The binder covers a patch of bacterial cytidine deaminase where the N-terminal helix lies beside a set of strands, with nonpolar side chains bordered by charged ones. The binder is a nanobody, and both chains are numbered sequentially, without an antibody numbering scheme. All structures and binding effects here are predictions from modelled interfaces, not measurements.

Target: MLEAARAALENAYSPYSSIRVAAAVLTGSGQIYAGCNIENSSYSLTICAERSCLFHALVHGEREFKAMAIITDSEQVTSPCGACRQVLAEFAPQMPIIFANPQGERLFSVDQLLPAQFTLQK

Starting binder: QVKLQESGGGLVQPGESLTLSCAVSVRLSDFVLVGWYRQAPGKQREMVASIILEEAMDYLDSVKGRFTVSRDNTKNTVKLQMNSLKPEDTAIYYCNAKGLRDGESYEYWGQGTQVTVSS

The predicted pose of the binder on its target:
């Protein structure tokens, strides 16, 4: 997983922040999908590594997720952003997340990162 | 209380092998991320090998192909097989285990075991 994320990190598009983030997800089928951050000059259009990674797996029909590893070369980034937490919670609320930066690896669950998740009942 | 105890360190010649073992005092299957870190004098601690959910292994590039990490949930042990040892592998090796309980993360470290590869 971390090897796949490290490979994807080289493809991050971050001309505005200079912060590179990549992610890899292990799916229920045993497959690994990777993603990286893709920034936009209109920051609201930026796609984070976690979302690009998850969407990569979803497009291939994956619906079960075992763990996500997130890697960055920036000491400033210590956890996923709020928008990414909501997107991850939609599909994998109990998935463990391994977050790695130059100082080490940390473990979170999606539930831990987004308590009282926004939901819509039908 | 939860205890991680490393063993198997020692002094060896270049090219020799060592097996490090980490005994965990509770169920190892309760942990999501287990592995080995090392710290050489004057350097920062670095991840050497890790296992996520018994399914995904990851290795420091300089040890790939030489080191193998494994976990045995029946015996509650984590092992690091170190082959083709080099002087640059000299360090204190630490066992680490990270888990989730009721949505909160927790981790434990061992005390470390010295590995010395003569130059």
């Amino acid at each position: 997983m971390l090897e796949a994320a490290r490979a994807a990190l080289e493809n991050a598009y971050s001309p505005y922040s200079s912060i590179r983030v990549a992610a890899a997800v292990l799916t229920g089928s045993g497959q690994i999908y990777a993603g990286c951050n893709i920034e936009n000059s209109s920051y609201s259009l930026t796609i984070c590594a976690e979302r690009s990674c998850l969407f990569h797996a979803l497009v291939h029909g994956e619906r079960e997720f075992k763990a996500m590893a997130i890697i960055t070369d920036s000491e400033q980034v210590t956890s996923p952003c709020g928008a990414c937490r909501q997107v991850l919670a939609e599909f994998a609320p109990q998935m463990p997340i391994i977050f790695a930066n130059p100082q080490g690896e940390r473990l979170f669950s999606v539930d831990q990162l987004l308590p009282a998740q926004f939901t819509l009942q039908k | 209380q939860v205890k991680l105890q490393e063993s198997g360190g020692g002094l060896v010649q270049p090219g020799e092998s060592l097996t490090l073992s980490c005994a965990v005092s509770v169920r190892l299957s309760d942990f999501v991320l287990v592995g080995w870190y090392r710290q050489a004098p004057g350097k920062q601690r670095e991840m050497v090998a890790s296992i996520i959910l018994e399914e995904a292994m990851d290795y420091l590039d300089s040890v790939k192909g030489r080191f193998t990490v494994s976990r045995d949930n029946t015996k509650n042990t984590v092992k690091l097989q170190m082959n083709s040892l080099k002087p640059e592998d000299t360090a204190i090796y630490y066992c680490n285990a990270k888990g989730l309980r009721d949505g909160e993360s927790y981790e434990y470290w061992g005390q470390g075991t010295q590995v010395t590869v003569s130059s």

At the start, the binder's CDR2 rests against target M1, L2, K66 and I98, while CDR1 touches P96, I98 and L107. In CDR3, L100 lies across target P96, L107, F108 and S109. Binder E55, D58 and K64 form salt bridges with target K66, R6 and E3, respectively. This is the first working design.

Round 1 makes M57Y in CDR2, and the variant is predicted to bind about as well as the working design. The methionine has no steady contact, and the tyrosine only grazes target M1. Binder D58 trades its R6 salt bridge for hydrogen bonds to the target's M1 and L2 backbone. The mutation is not kept.

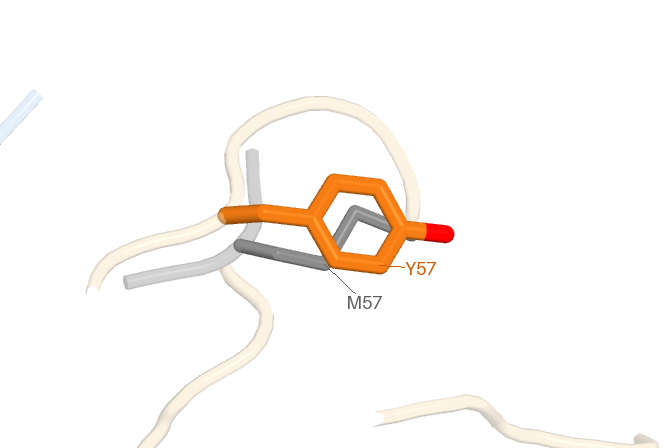
M57Y, with no target residue near enough to draw; close-ups show the old side chain in gray, the new in orange and target residues in blue. The close-ups each come from a single predicted structure, whose polar contacts are dashed; only those that persist from model to model count as bonds in the text.

Round 2 makes L53V/L100D, and estimated affinity is far lower. Binder L53 normally leans on target K66, and L100 covers a largely nonpolar patch, but the variant cannot be placed reliably. Burying an aspartate there is plausibly costly, though the shorter valine may share the blame.

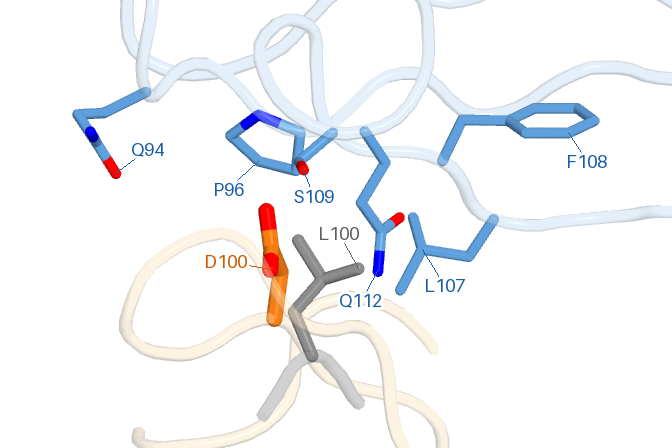
L100D beside target P96, L107, F108 and S109.

With D58M/L100H in round 3, the complex is likely far looser. No dependable binding mode emerges. Methionine cannot reproduce the salt bridge to target R6, and histidine brings polarity to the leucine's patch, so either could be responsible.

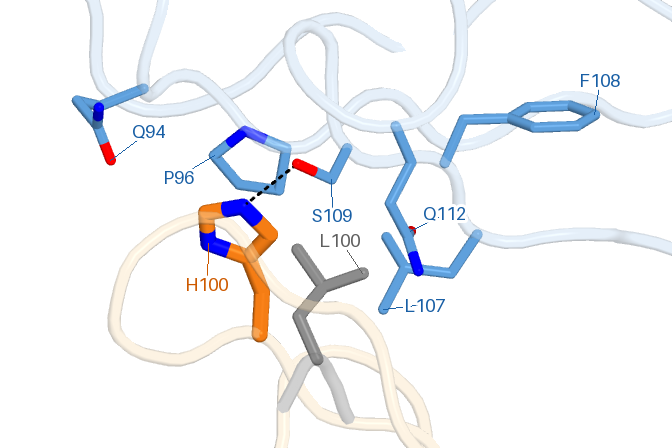
L100H with target P96, L107, F108 and S109.

Round 4 makes L100W alone, and the binder is expected to bind worse. Tryptophan keeps the site nonpolar but is larger and stiffer than leucine. With the placement uncertain, a poor fit is only a guess.

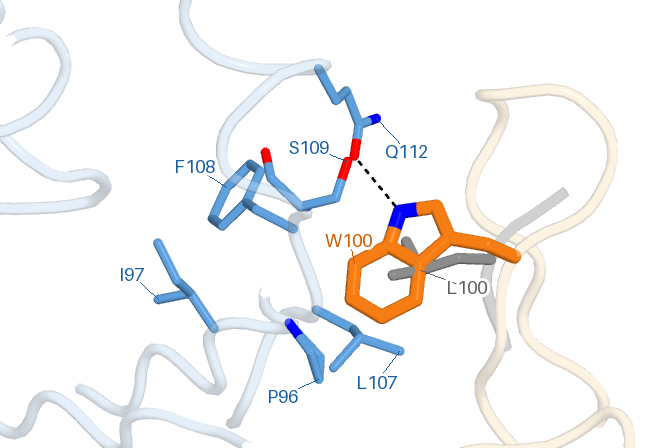
L100W near target P96, I97, L107 and F108.

Round 5 pairs K98Y/G99W in CDR3, a change computed to be strongly destabilizing for binding. The lysine lies against target L107 and the glycine just brushes it. The variant finds no reliable position, perhaps because adjacent aromatics crowd the strand or reshape the loop.

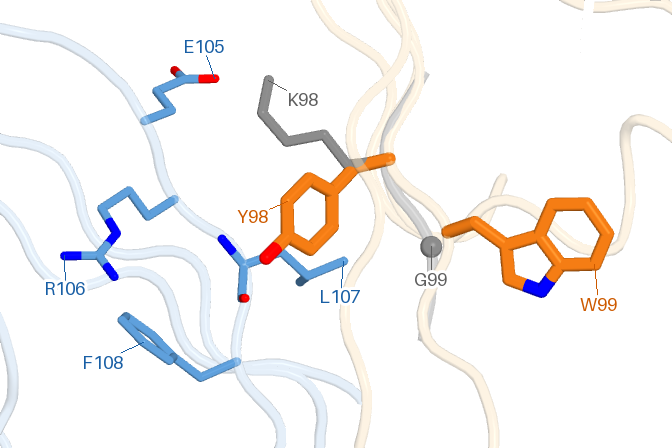
K98Y/G99W laid onto the earlier design's pose, with target E105, R106, L107 and F108.

In round 6, E55Y/S105L gives poorer predicted recognition of the target. The mutations remove the acid that pairs with target K66 and the serine that hydrogen-bonds to the L107 backbone. The new arrangement is unresolved, and the effects cannot be separated.

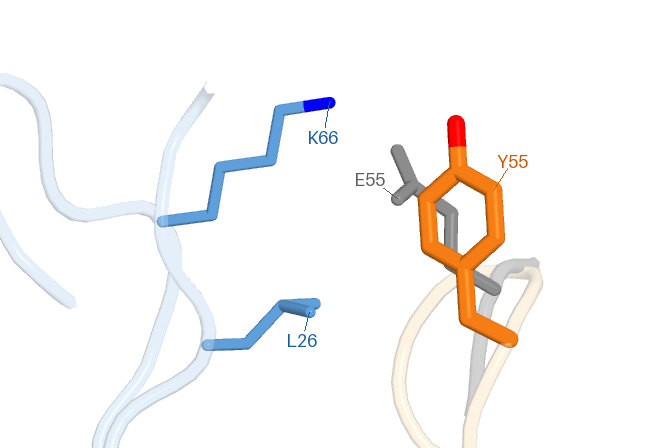
E55Y next to target L26 and K66.

Round 7 makes M57Y/S105G, predicted to be a better binder, and both mutations enter the working design. G105 bonds backbone to backbone with target L107, replacing the serine's side-chain bond, while Y57 only skims E3. Binder M47 reaches target L2, and D58 leaves R6 for the M1 backbone. Since M57Y alone was neutral, glycine probably matters, alone or with the tyrosine, perhaps by letting CDR3 lie closer to the strand.

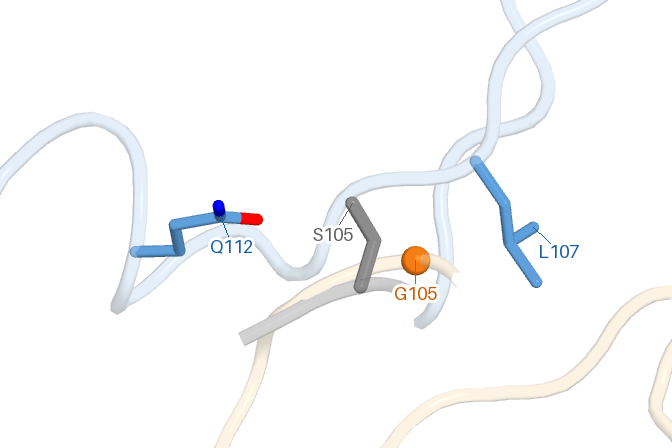
S105G with target L107 and Q112.

Round 8 tries L100W on this background, and affinity is estimated to be far lower. The leucine's contacts with target P96 and L107 to S109 give way to an uncertain placement, which leaves the loss unexplained.

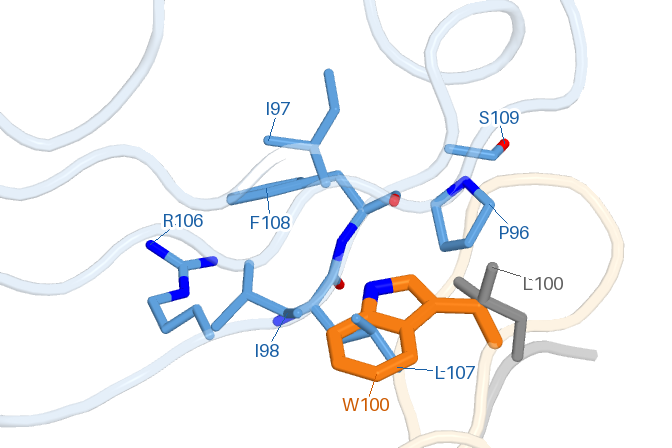
L100W laid onto the earlier design's pose, among target P96, I98, L107 and F108.

With Y59N/G99T in round 9, the complex is likely looser. The backbone of binder Y59 hydrogen-bonds to target E3 and R6, whereas N59 holds no steady contact. T99, like the glycine, hardly meets L107. The binder shifts, gaining a bond from S50 to target E105 but losing the one from Y37. Either mutation could drive the movement.

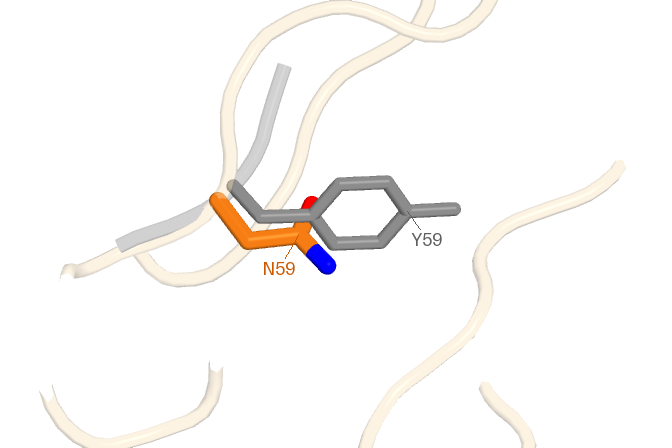
Y59N, with the old binder laid onto the new pose and no target residue near enough to draw.

If L53F is made, as in round 10, the binder is expected to bind worse. The leucine touches target K66, but the ring settles against A67 and P96. Binder M47 loses target L2 and E105, and E55 loses L26, suggesting that the ring's new seat costs contacts elsewhere.

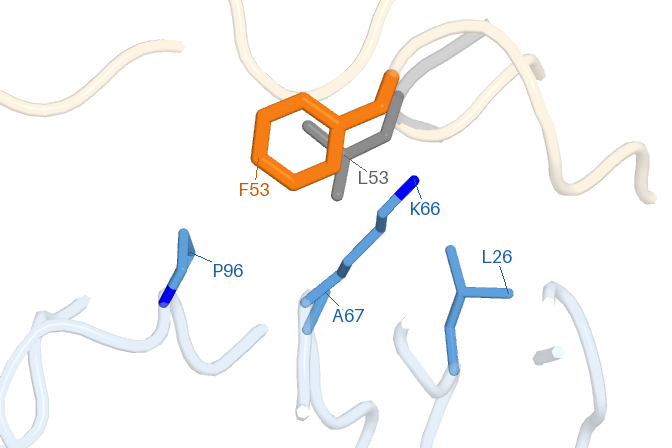
L53F among target L26, K66, A67 and P96.

Round 11 combines A56W/E104I, computed to be strongly destabilizing for binding. Position 56 leaves target M1 for L26 and G30, and I104 keeps only a trace of the glutamate's contact with Q112. The D58 bridge to R6 returns, but binder I52 loses target I98 and M47 loses L2 and E105. Tryptophan may be too bulky beside M1, though it is not tested alone.

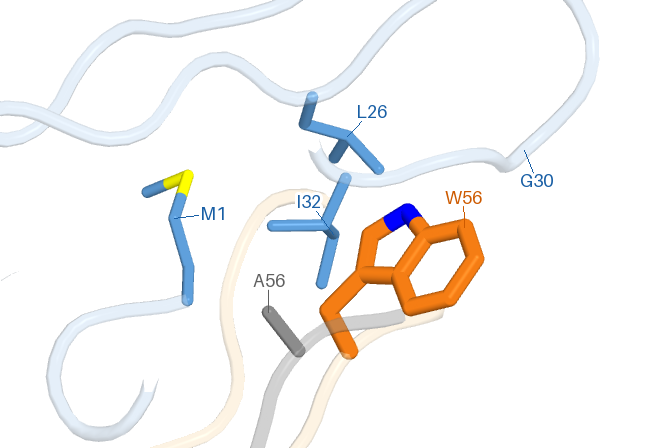
A56W with target M1, L26, G30 and I32.

In round 12, A56V improves predicted recognition and joins the working design. Where alanine simply touches target M1, V56 forms a backbone-to-backbone hydrogen bond with it, as does Y57, and binder I52 reaches target A67. Valine favors an extended backbone, which may help CDR2 pair with the N-terminus. The gain comes despite lost contacts, including the E55 salt bridge to K66.

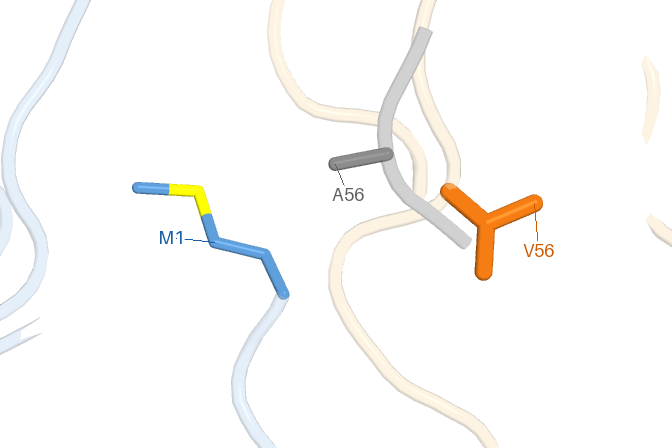
A56V beside target M1.

Round 13 returns to L100W, and the variant is predicted to be a worse binder. The tryptophan keeps target P96, L107 and S109 but misses F108. Binder G103 gains a bond to Q112, yet G103 and G105 lose their backbone pairing with target S109 and L107. Here the ring seems to pry CDR3 from the strand.

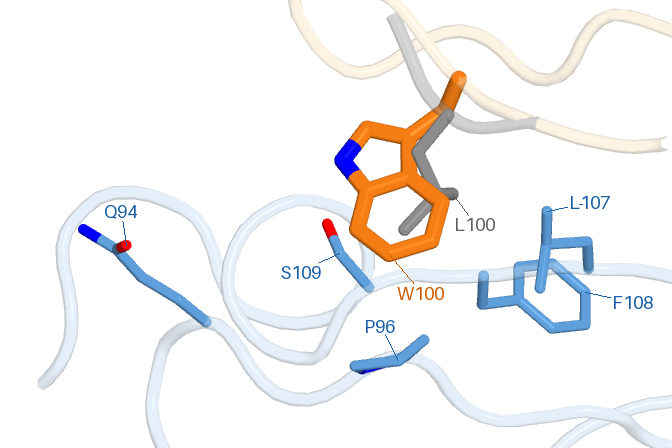
L100W against target P96, L107, F108 and S109.

Round 14 makes Y57A/D102N, and estimated affinity is lower. Y57 by now pairs with the backbone of target M1 and L2 and nestles against those residues, A69 and I98. Alanine holds none of this, and V56 loses its backbone bond too. Position 102 has no steady contact in either form, so the missing ring is the likelier cause.

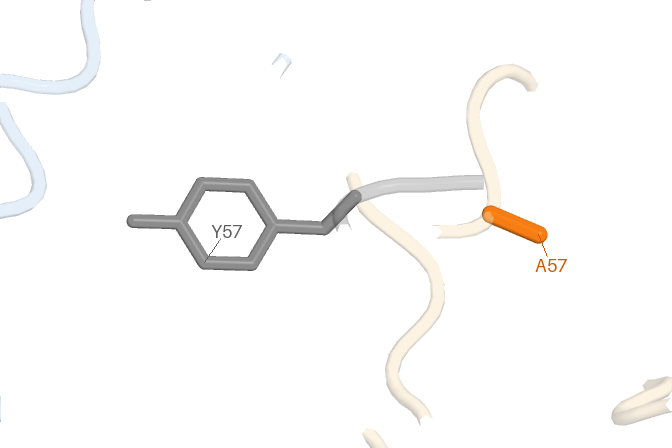
Y57A, with the old binder laid onto the new pose and no target residue close enough to show.

With E55Y alone in round 15, the complex is likely far looser. The glutamate rests against target L26, and the variant has no trustworthy placement. The K66 salt bridge is already absent, so its loss cannot be the explanation.

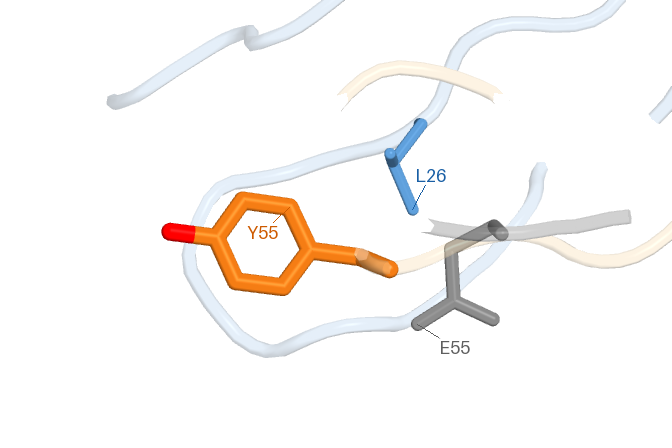
E55Y near target L26.

Round 16 makes Y57D, and the binder is expected to bind far worse. No reliable arrangement is found. A short, charged side chain presumably suits the nonpolar surface of target M1, L2, A69 and I98 poorly compared with an aromatic ring.

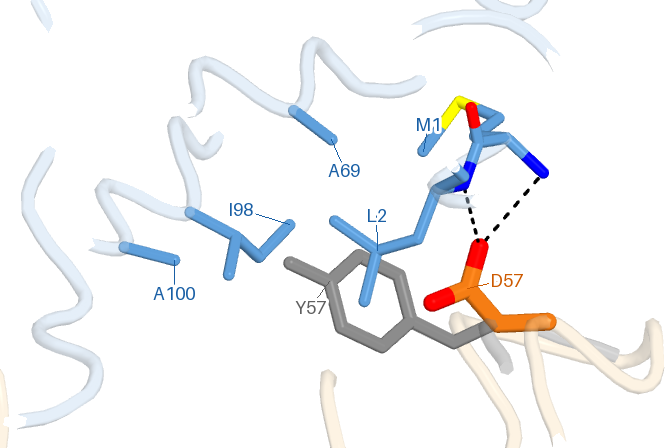
Y57D with target M1, L2, A69, I98 and A100.

Round 17 combines L53F/L100W, which is computed to stabilize binding and is carried forward. F53 stays against target K66, as the leucine did. W100 covers all of the leucine's patch, adds I98 and hydrogen-bonds to the F108 backbone. Binder K98 gains target L107, while V32 lets go of P96 and L107. Each mutation scored worse alone, though L53F was tested before A56V, so the benefit appears to depend on the combination.

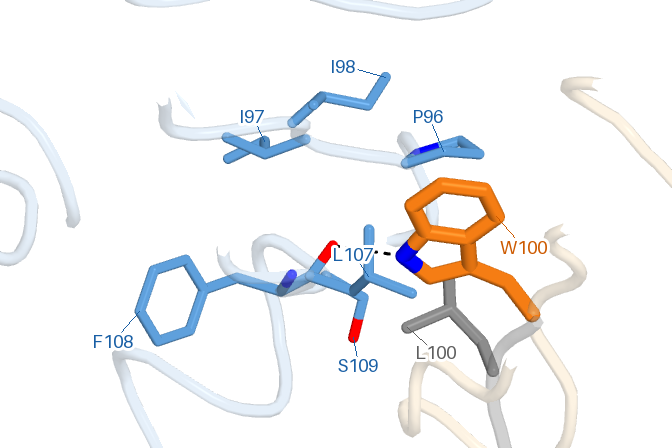
L100W among target P96, I97, I98, L107, F108 and S109.

In round 18, E55Y gives far poorer predicted recognition. The tyrosine keeps target L26 and adds G30, but the binder shifts, with W100 losing P96 and I98, and K98 losing L107. A bulky ring at this edge may disturb the fit across the interface.

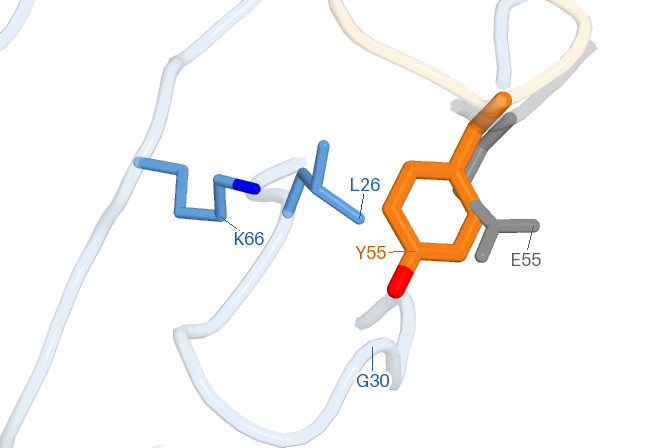
E55Y with target L26, G30 and K66.

The best design is that of round 17, carrying L53F/A56V/M57Y/L100W/S105G. It is predicted to bind far better than the start, with a confidently modelled interface.

Final binder: QVKLQESGGGLVQPGESLTLSCAVSVRLSDFVLVGWYRQAPGKQREMVASIIFEEVYDYLDSVKGRFTVSRDNTKNTVKLQMNSLKPEDTAIYYCNAKGWRDGEGYEYWGQGTQVTVSS

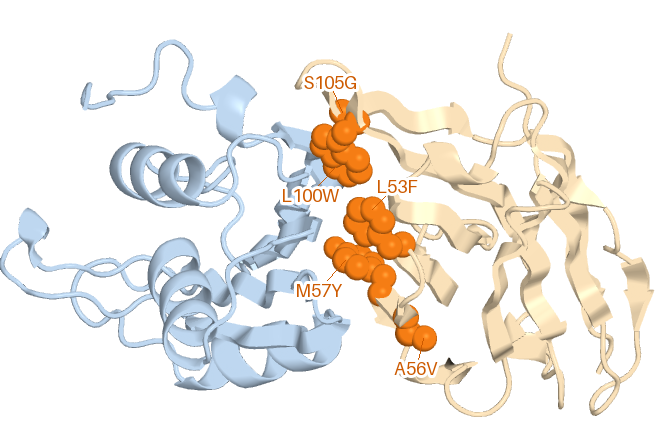
The whole final complex, with the target pale blue, the binder pale orange and side chains that differ from the start as orange spheres.

The predictions favor a binder that holds both the target's N-terminus and its L107 to S109 strand, using backbone hydrogen bonds backed by nonpolar contact. At the N-terminus, they favor valine at binder position 56 and, alongside it, tyrosine at 57 to cover target M1, L2 and A69. At the strand, position 100 needs a hydrophobic side chain: leucine serves, and tryptophan is favored only together with F53 beside target K66. Glycine is preferred at 105, in the company of Y57. Around this core, binder L33 and I52 supply nonpolar contact, D58 and K64 pair with target R6 and E3, and Y37 and K98 engage E105.

The predictions disfavor tyrosine at 55, aspartate at 57, and either F53 or W100 without the other. On weaker evidence from paired mutations, they also argue against alanine at 57, polar residues at 100 and aromatic bulk at 56, 98 and 99.